# Changing a nanobody against a winged helix-turn-helix regulator

The target is a winged helix-turn-helix transcriptional regulator from Micrococcaceae.

Target sequence: MHMLEVLEVAAEPTRKRLVQLLGSGERTVTELARHFPVSRSAISQHLLLLIEAGLLDARKDGRQRYYSLTRAGIARLKKETESFWNTELDLLAAEASQLAAGGQPTASPMAHPGEQP

Starting nanobody, numbered sequentially along the chain: QWQLVESGGGLVQAGGSLRLSCTASGRPLRYFLVGWYRQTAGNEREWVAYIDSDGDTDYADSVKGRFTISRDNAKNTVYLQMNSLKPEDTAVYYCAAALDFGDPKPAPDEYDSWGQGTPVTVSS

All structures and outcomes here are computed predictions, untested by experiment.

## Leucine in place of Phe32

Q: With leucine in place of Phe32 in CDR1, is the nanobody predicted to bind more tightly or more loosely?

A: Much more tightly. The starting design has no reliable placement on the target, whereas this variant settles with Leu32 against the target's helical Leu48. Leucine may fit this hydrophobic spot better than a bulky ring. The variant becomes the current lead.

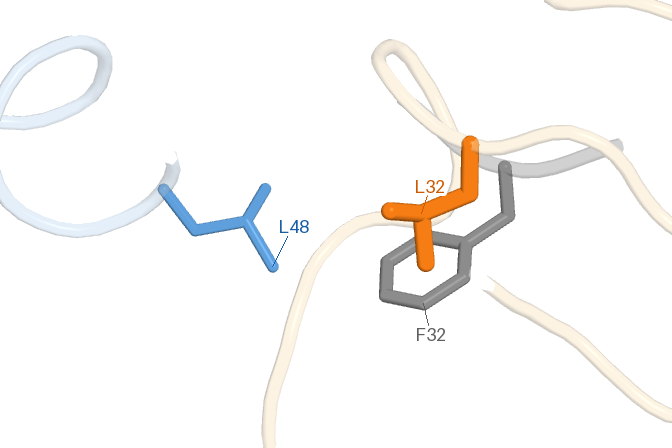
Leucine (orange) in place of Phe32 (gray), with target Leu48 (blue). In every panel, a dashed line is a polar contact in that particular model; only those that persist from model to model count as bonds in the text.

## Aspartate in place of Phe101, threonine in place of Pro104

Q: Are these CDR3 changes expected to strengthen binding?

A: No, they probably weaken it greatly. In the current lead, Phe101 rests against target Val29, Arg40 and Ser44, and the Pro104 backbone hydrogen-bonds to that arginine. The variant cannot be placed reliably, and neither change can be blamed alone. Both are dropped.

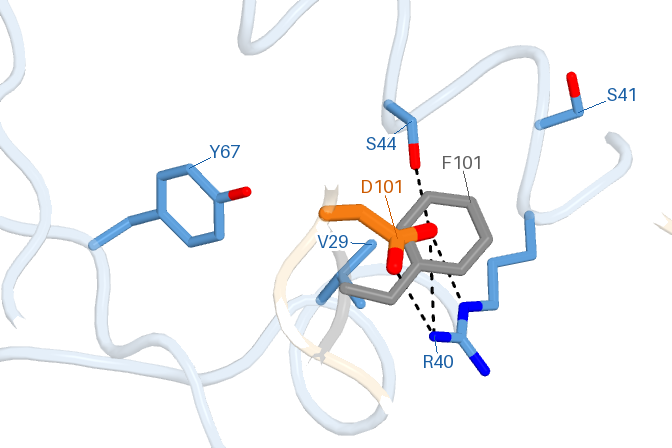
Aspartate in place of Phe101, with target Val29, Arg40 and Ser44.

## Aspartate in place of Glu110

Q: If we put aspartate in place of Glu110 in CDR3, does the predicted hold change?

A: Yes, the binder loses much of its hold. Glu110 forms a salt bridge with target Arg40, and with aspartate no dependable complex emerges. The charge is unchanged, so the shorter side chain may lack the reach. Glu110 stays.

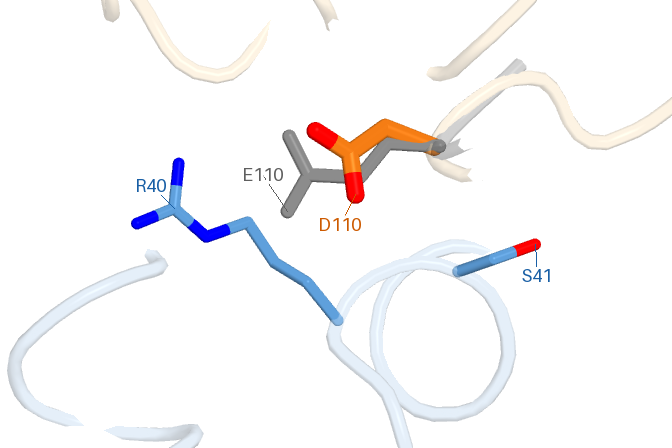
Aspartate in place of Glu110, with target Arg40 and Ser41.

## Glycine in place of Asp103

Q: Relative to the current lead, is this CDR3 variant modelled as a tighter or a looser binder?

A: Far looser. Asp103 lies against target Arg63, and its backbone hydrogen-bonds to target Arg63 and Gln64. With glycine, the binder's position becomes uncertain. Glycine can still make backbone bonds, so lost packing or added flexibility may be responsible. Asp103 stays.

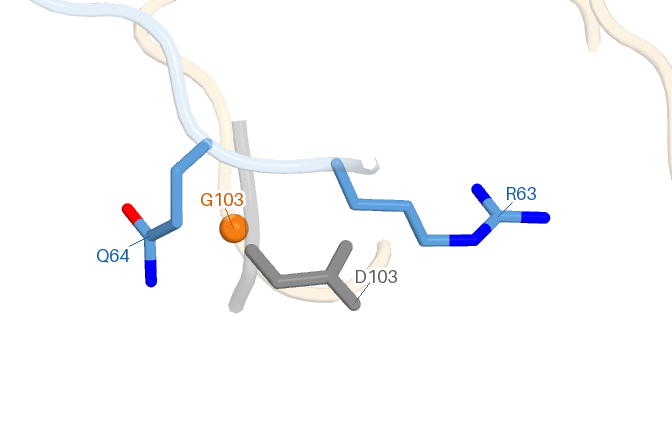
Glycine in place of Asp103, with target Arg63 and Gln64.

## Glycine in place of Pro104, aspartate in place of Glu110

Q: Is this CDR3 pair predicted to strengthen binding?

A: No, it probably weakens it sharply. Both original residues engage target Arg40, Pro104 through its backbone and Glu110 through its charge, and the variant finds no convincing fit. Asp110 is already damaging alone, so this says little about Gly104. The current lead stands.

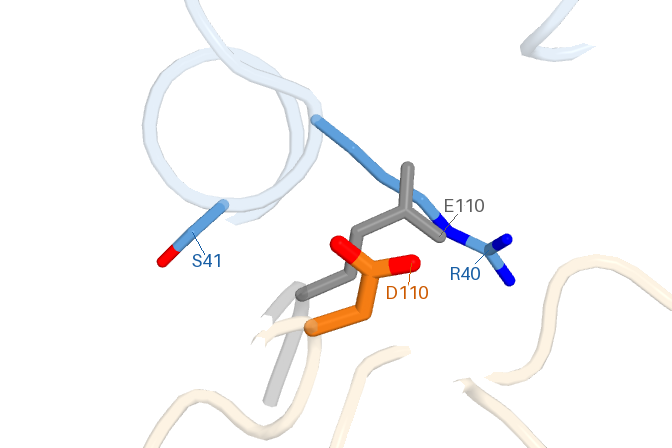
Aspartate in place of Glu110, alongside target Arg40 and Ser41.

## Phenylalanine in place of Leu32, methionine in place of Phe101

Q: If we swap in this CDR1 and CDR3 variant, is the binder expected to hold on differently?

A: Yes, far less well. It replaces the leucine touching target Leu48 and the ring touching target Val29, Arg40 and Ser44, leaving no trustworthy arrangement. Restoring Phe32 could be enough to explain this, so methionine's effect is unclear. Neither change is kept.

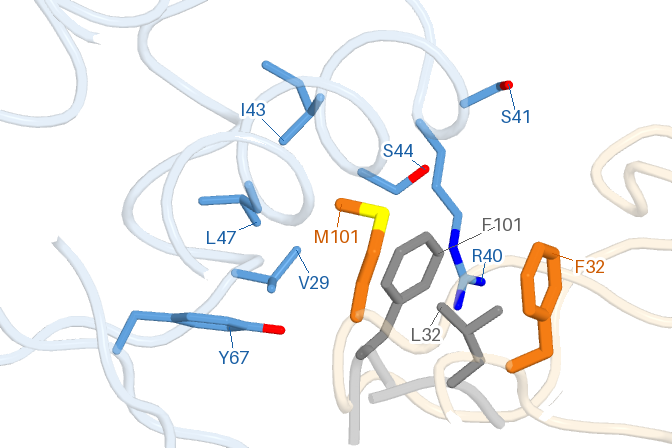
Methionine in place of Phe101 and phenylalanine in place of Leu32, with target Val29, Arg40 and Ser44.

## Alanine in place of Pro28 and Ser53, glycine in place of Asp103, aspartate in place of Glu110

Q: Do these changes across the CDRs give a tighter or a looser predicted binder?

A: Much looser. Ala28 loses proline's faint contact with target Glu52, while Ala53 grazes target Arg65 as serine does. Gly103 keeps only the backbone bond to target Arg63, and Asp110 loses the salt bridge to target Arg40.

The binder also shifts. Its Tyr31 and Asp100 gain contacts, but Leu32 leaves target Leu48, and Leu99 leaves target Leu47 and Tyr67. Gly103 and Asp110 each hurt alone, so the alanines cannot be judged. The variant is set aside.

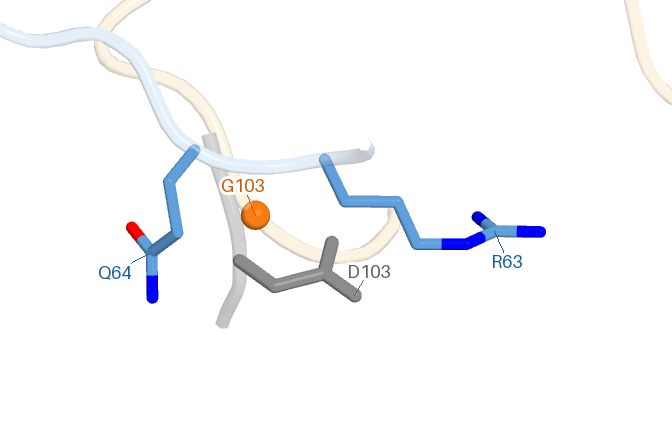
Glycine in place of Asp103, alongside target Arg63 and Gln64.

## Glutamate in place of Asp54, tyrosine in place of Phe101

Q: Are these changes expected to strengthen binding?

A: No, they probably weaken it greatly. Asp54 in CDR2 pairs with target Arg65, while Phe101 sits against target Val29, Arg40 and Ser44. Both replacements are larger and might crowd these sites, but the complex is too uncertain to tell. Both are dropped.

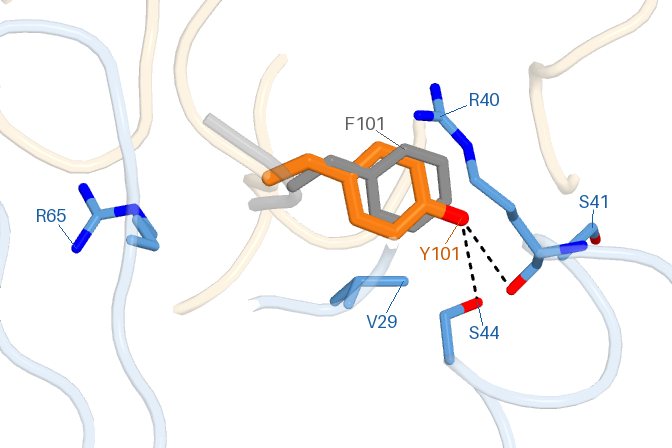
Tyrosine in place of Phe101, with target Val29, Arg40, Ser44 and Arg65.

## Tryptophan in place of Tyr31, isoleucine in place of Asp103

Q: If we swap in this variant, does the modelled hold change?

A: Yes, it falls steeply. Tyr31 in CDR1 leans on target Ile51, and Asp103 meets target Arg63 and Gln64. The variant has no reliable docking position. The larger ring or the branched hydrophobic residue may fit poorly, but their effects are not separated. The current lead stands.

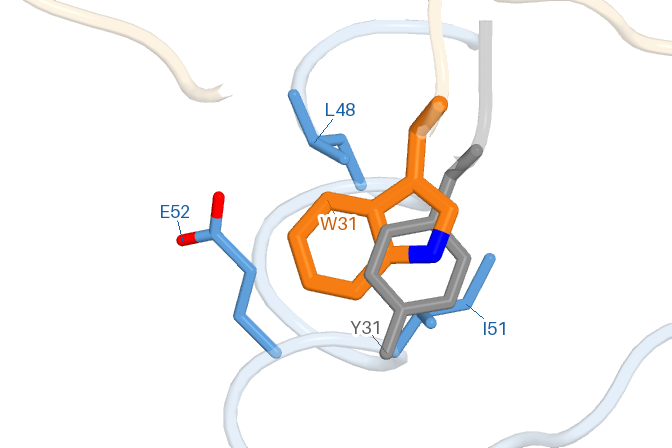
Tryptophan in place of Tyr31, with target Leu48, Ile51 and Glu52.

## Proline in place of Ser53, threonine in place of Ala98, arginine in place of Phe101, phenylalanine in place of Asp112

Q: Relative to the current lead, is this CDR2 and CDR3 variant predicted to be tighter or looser?

A: Tighter. Phe112 packs against target Ser44, Gln45 and Leu48, a helix face that aspartate only skims. Pro53 sits more fully against target Arg65, and Thr98 brushes target Ser44. Binder Tyr31 gains contact with target Leu48, and binder Leu99 trades that residue for target Ile51.

Arg101 still touches target Val29 but brings positive charge near target Arg40, which loses its bonds to the backbone of binder Pro104 and Lys105. Better packing plausibly outweighs these costs, though no single change can take the credit. All four enter the current lead.

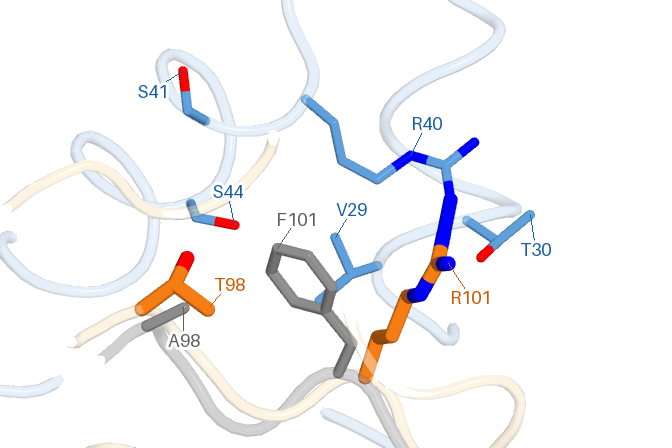
Arginine in place of Phe101 and threonine in place of Ala98, with target Val29, Arg40 and Ser44.

## Asparagine in place of Asp100, tyrosine in place of Arg101

Q: Are these neighboring CDR3 changes predicted to strengthen binding?

A: No, they probably weaken it greatly. Tyr101 removes the like-charge pairing with target Arg40 and hydrogen-bonds to target Ser44. However, Asn100 loses the salt bridge to target Arg65 and the backbone bond to target Tyr67, while Asp103 parts from target Arg63. These losses appear to dominate, and neither change is kept.

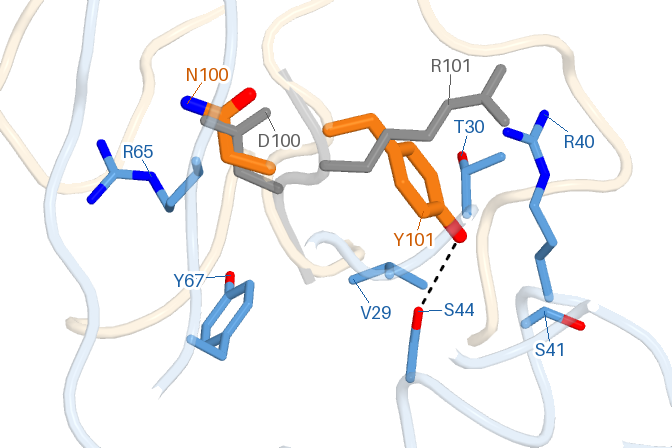
Tyrosine in place of Arg101 and asparagine in place of Asp100, with target Arg40, Ser44, Arg65 and Tyr67.

## Histidine in place of Phe112

Q: If we put histidine in place of Phe112 in CDR3, does the computed hold change?

A: Yes, it weakens. Histidine still covers target Ser44, Gln45 and Leu48 and adds a hydrogen bond to the serine, but binder Asp103 loses its contacts with target Arg63. This helix face may prefer a nonpolar ring to an extra polar bond. Phe112 stays.

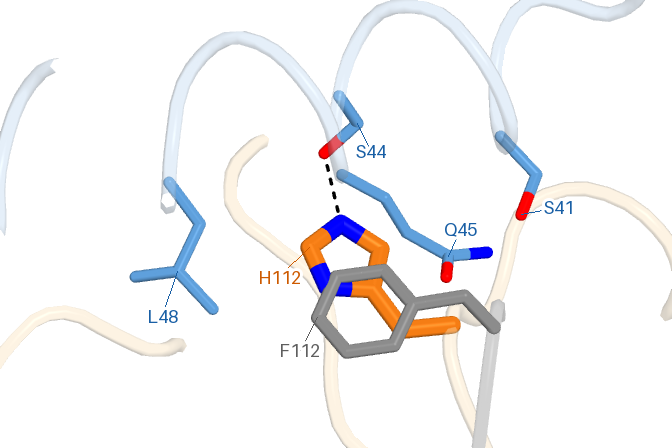
Histidine in place of Phe112, with target Ser44, Gln45 and Leu48.

## Threonine in place of Asp109

Q: Is this CDR3 variant expected to bind more tightly or more loosely than the current lead?

A: More loosely. Either residue makes only glancing contact with target Ser41, so the contacts do not explain the result. Asp109 stays.

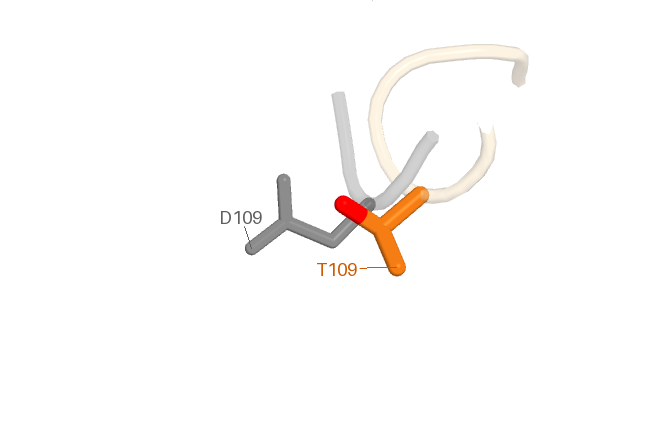
Threonine in place of Asp109, with no target residue near enough to draw.

## Serine in place of Thr98, aspartate in place of Phe112

Q: Is this CDR3 pair predicted to strengthen binding?

A: No, it probably weakens it sharply. Asp112 hydrogen-bonds to target Ser41 but gives up the ring's packing on target Ser44, Gln45 and Leu48, and Ser98 has no lasting contact. Binder Leu99 trades target Ile51 for Val29, and binder Asp103 and Glu110 also lose packing. The result fits a preference for a nonpolar ring at 112, although serine may contribute. Both changes are dropped.

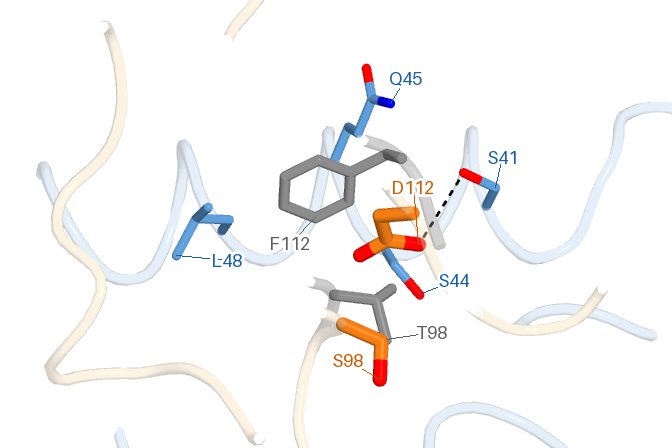
Aspartate in place of Phe112 and serine in place of Thr98, with target Ser41, Ser44, Gln45 and Leu48.

## Isoleucine in place of Arg27, methionine in place of Leu32

Q: If we swap in this CDR1 variant, is the binder expected to hold on differently?

A: Yes, less well. Ile27 touches target Leu48 but cannot replace arginine's salt bridge with target Glu52. Met32 keeps the contact with target Leu48, while Glu110 loses packing against target Arg40. The missing charge pair is a plausible cause, though it is not tested alone. The current lead stands.

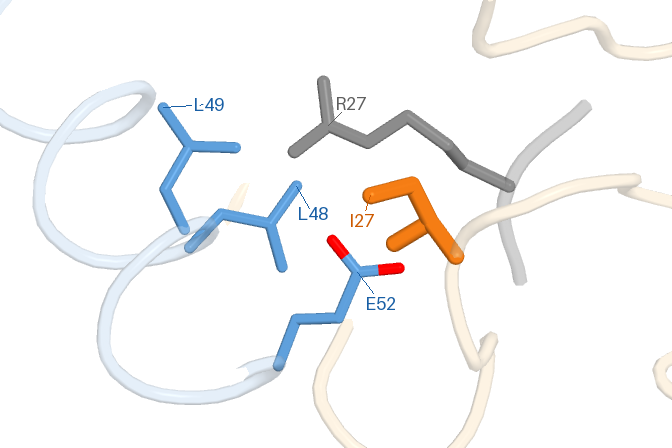
Isoleucine in place of Arg27, with target Leu48, Leu49 and Glu52.

## Tyrosine in place of Gly102

Q: Does tyrosine in place of Gly102 in CDR3 give a tighter or a looser modelled binder?

A: Looser. Glycine lightly touches target Arg63, Gln64 and Arg65, whereas tyrosine lies against target Val29, Thr30 and Arg40. Binder Arg101 leaves target Val29 and Arg40 for the vicinity of target Arg63, another positive charge, and Asp100 loses its backbone bond to target Tyr67. The ring seems to gain contacts at its neighbors' expense. Gly102 stays.

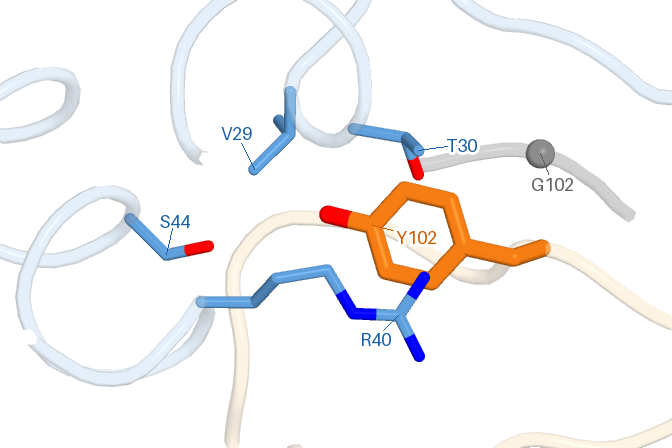
Tyrosine in place of Gly102, with the old binder overlaid on the new pose and target Val29, Thr30 and Arg40.

## Aspartate in place of Arg101, glycine in place of Pro104

Q: Are these CDR3 changes expected to strengthen binding?

A: Yes, likely. Asp101 turns the like-charge encounter with target Arg40 into a salt bridge. It also hydrogen-bonds to target Thr30 and the backbone of target Val29 and Thr30, and pairs backbone to backbone with target Arg65. Position 104 has no lasting contact before or after. Binder Leu99 gains a backbone bond to target Arg40 and Phe112 reaches target Ser41, while Asp103 loses packing on target Arg63.

Charge matching is a plausible explanation, but Asp101 fares poorly alongside Thr104 in the earlier variant. It may therefore depend on glycine's flexibility or on the changes adopted in between. Both changes are kept.

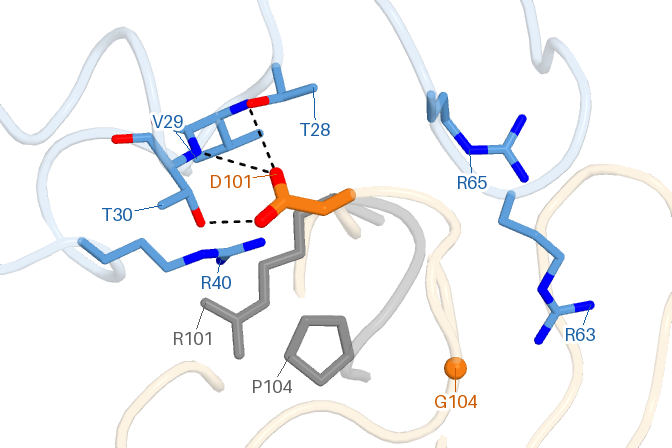
Aspartate in place of Arg101 and glycine in place of Pro104, with target Val29, Thr30, Arg40 and Arg65.

## What the predictions favor

This last variant is the best overall, with a confidently modelled interface and far better predicted binding than the start. It carries Leu32, Pro53, Thr98, Asp101, Gly104 and Phe112.

Final sequence: QWQLVESGGGLVQAGGSLRLSCTASGRPLRYLLVGWYRQTAGNEREWVAYIDPDGDTDYADSVKGRFTISRDNAKNTVYLQMNSLKPEDTAVYYCAATLDDGDGKPAPDEYFSWGQGTPVTVSS

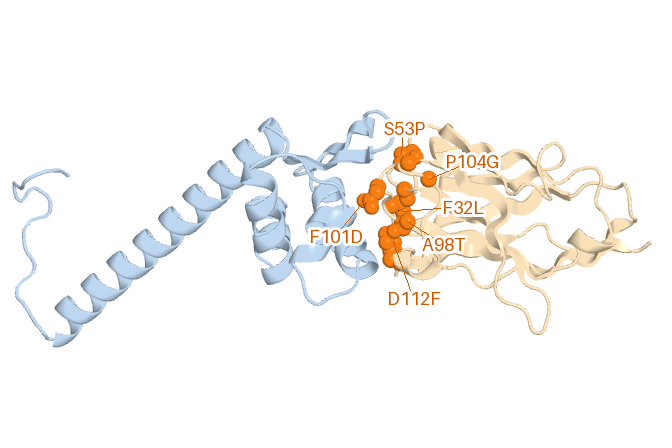
The final complex, with the target pale blue, the binder pale orange and side chains that differ from the start as orange spheres.

The predictions favor nonpolar packing along the target helix bearing Ser44, Leu47, Leu48 and Ile51, supplied by binder Tyr31, Leu32, Leu99 and Phe112. Single changes support leucine over phenylalanine at 32 and phenylalanine over histidine at 112.

Around that patch, they favor complementary charges. Binder Asp101 and Glu110 meet target Arg40, binder Asp52, Asp54 and Asp100 meet target Arg65, and binder Asp52 and Asp56 meet target Lys60. Binder Arg27 pairs with target Glu52.

They argue against shortening the binder's Glu110, putting a bulky ring at Gly102, or replacing Asp103 with glycine or Asp109 with threonine. Paired changes also caution against removing the charges at binder positions 27 and 100. Above all, they favor new contacts that leave the helix packing and surrounding salt bridges intact.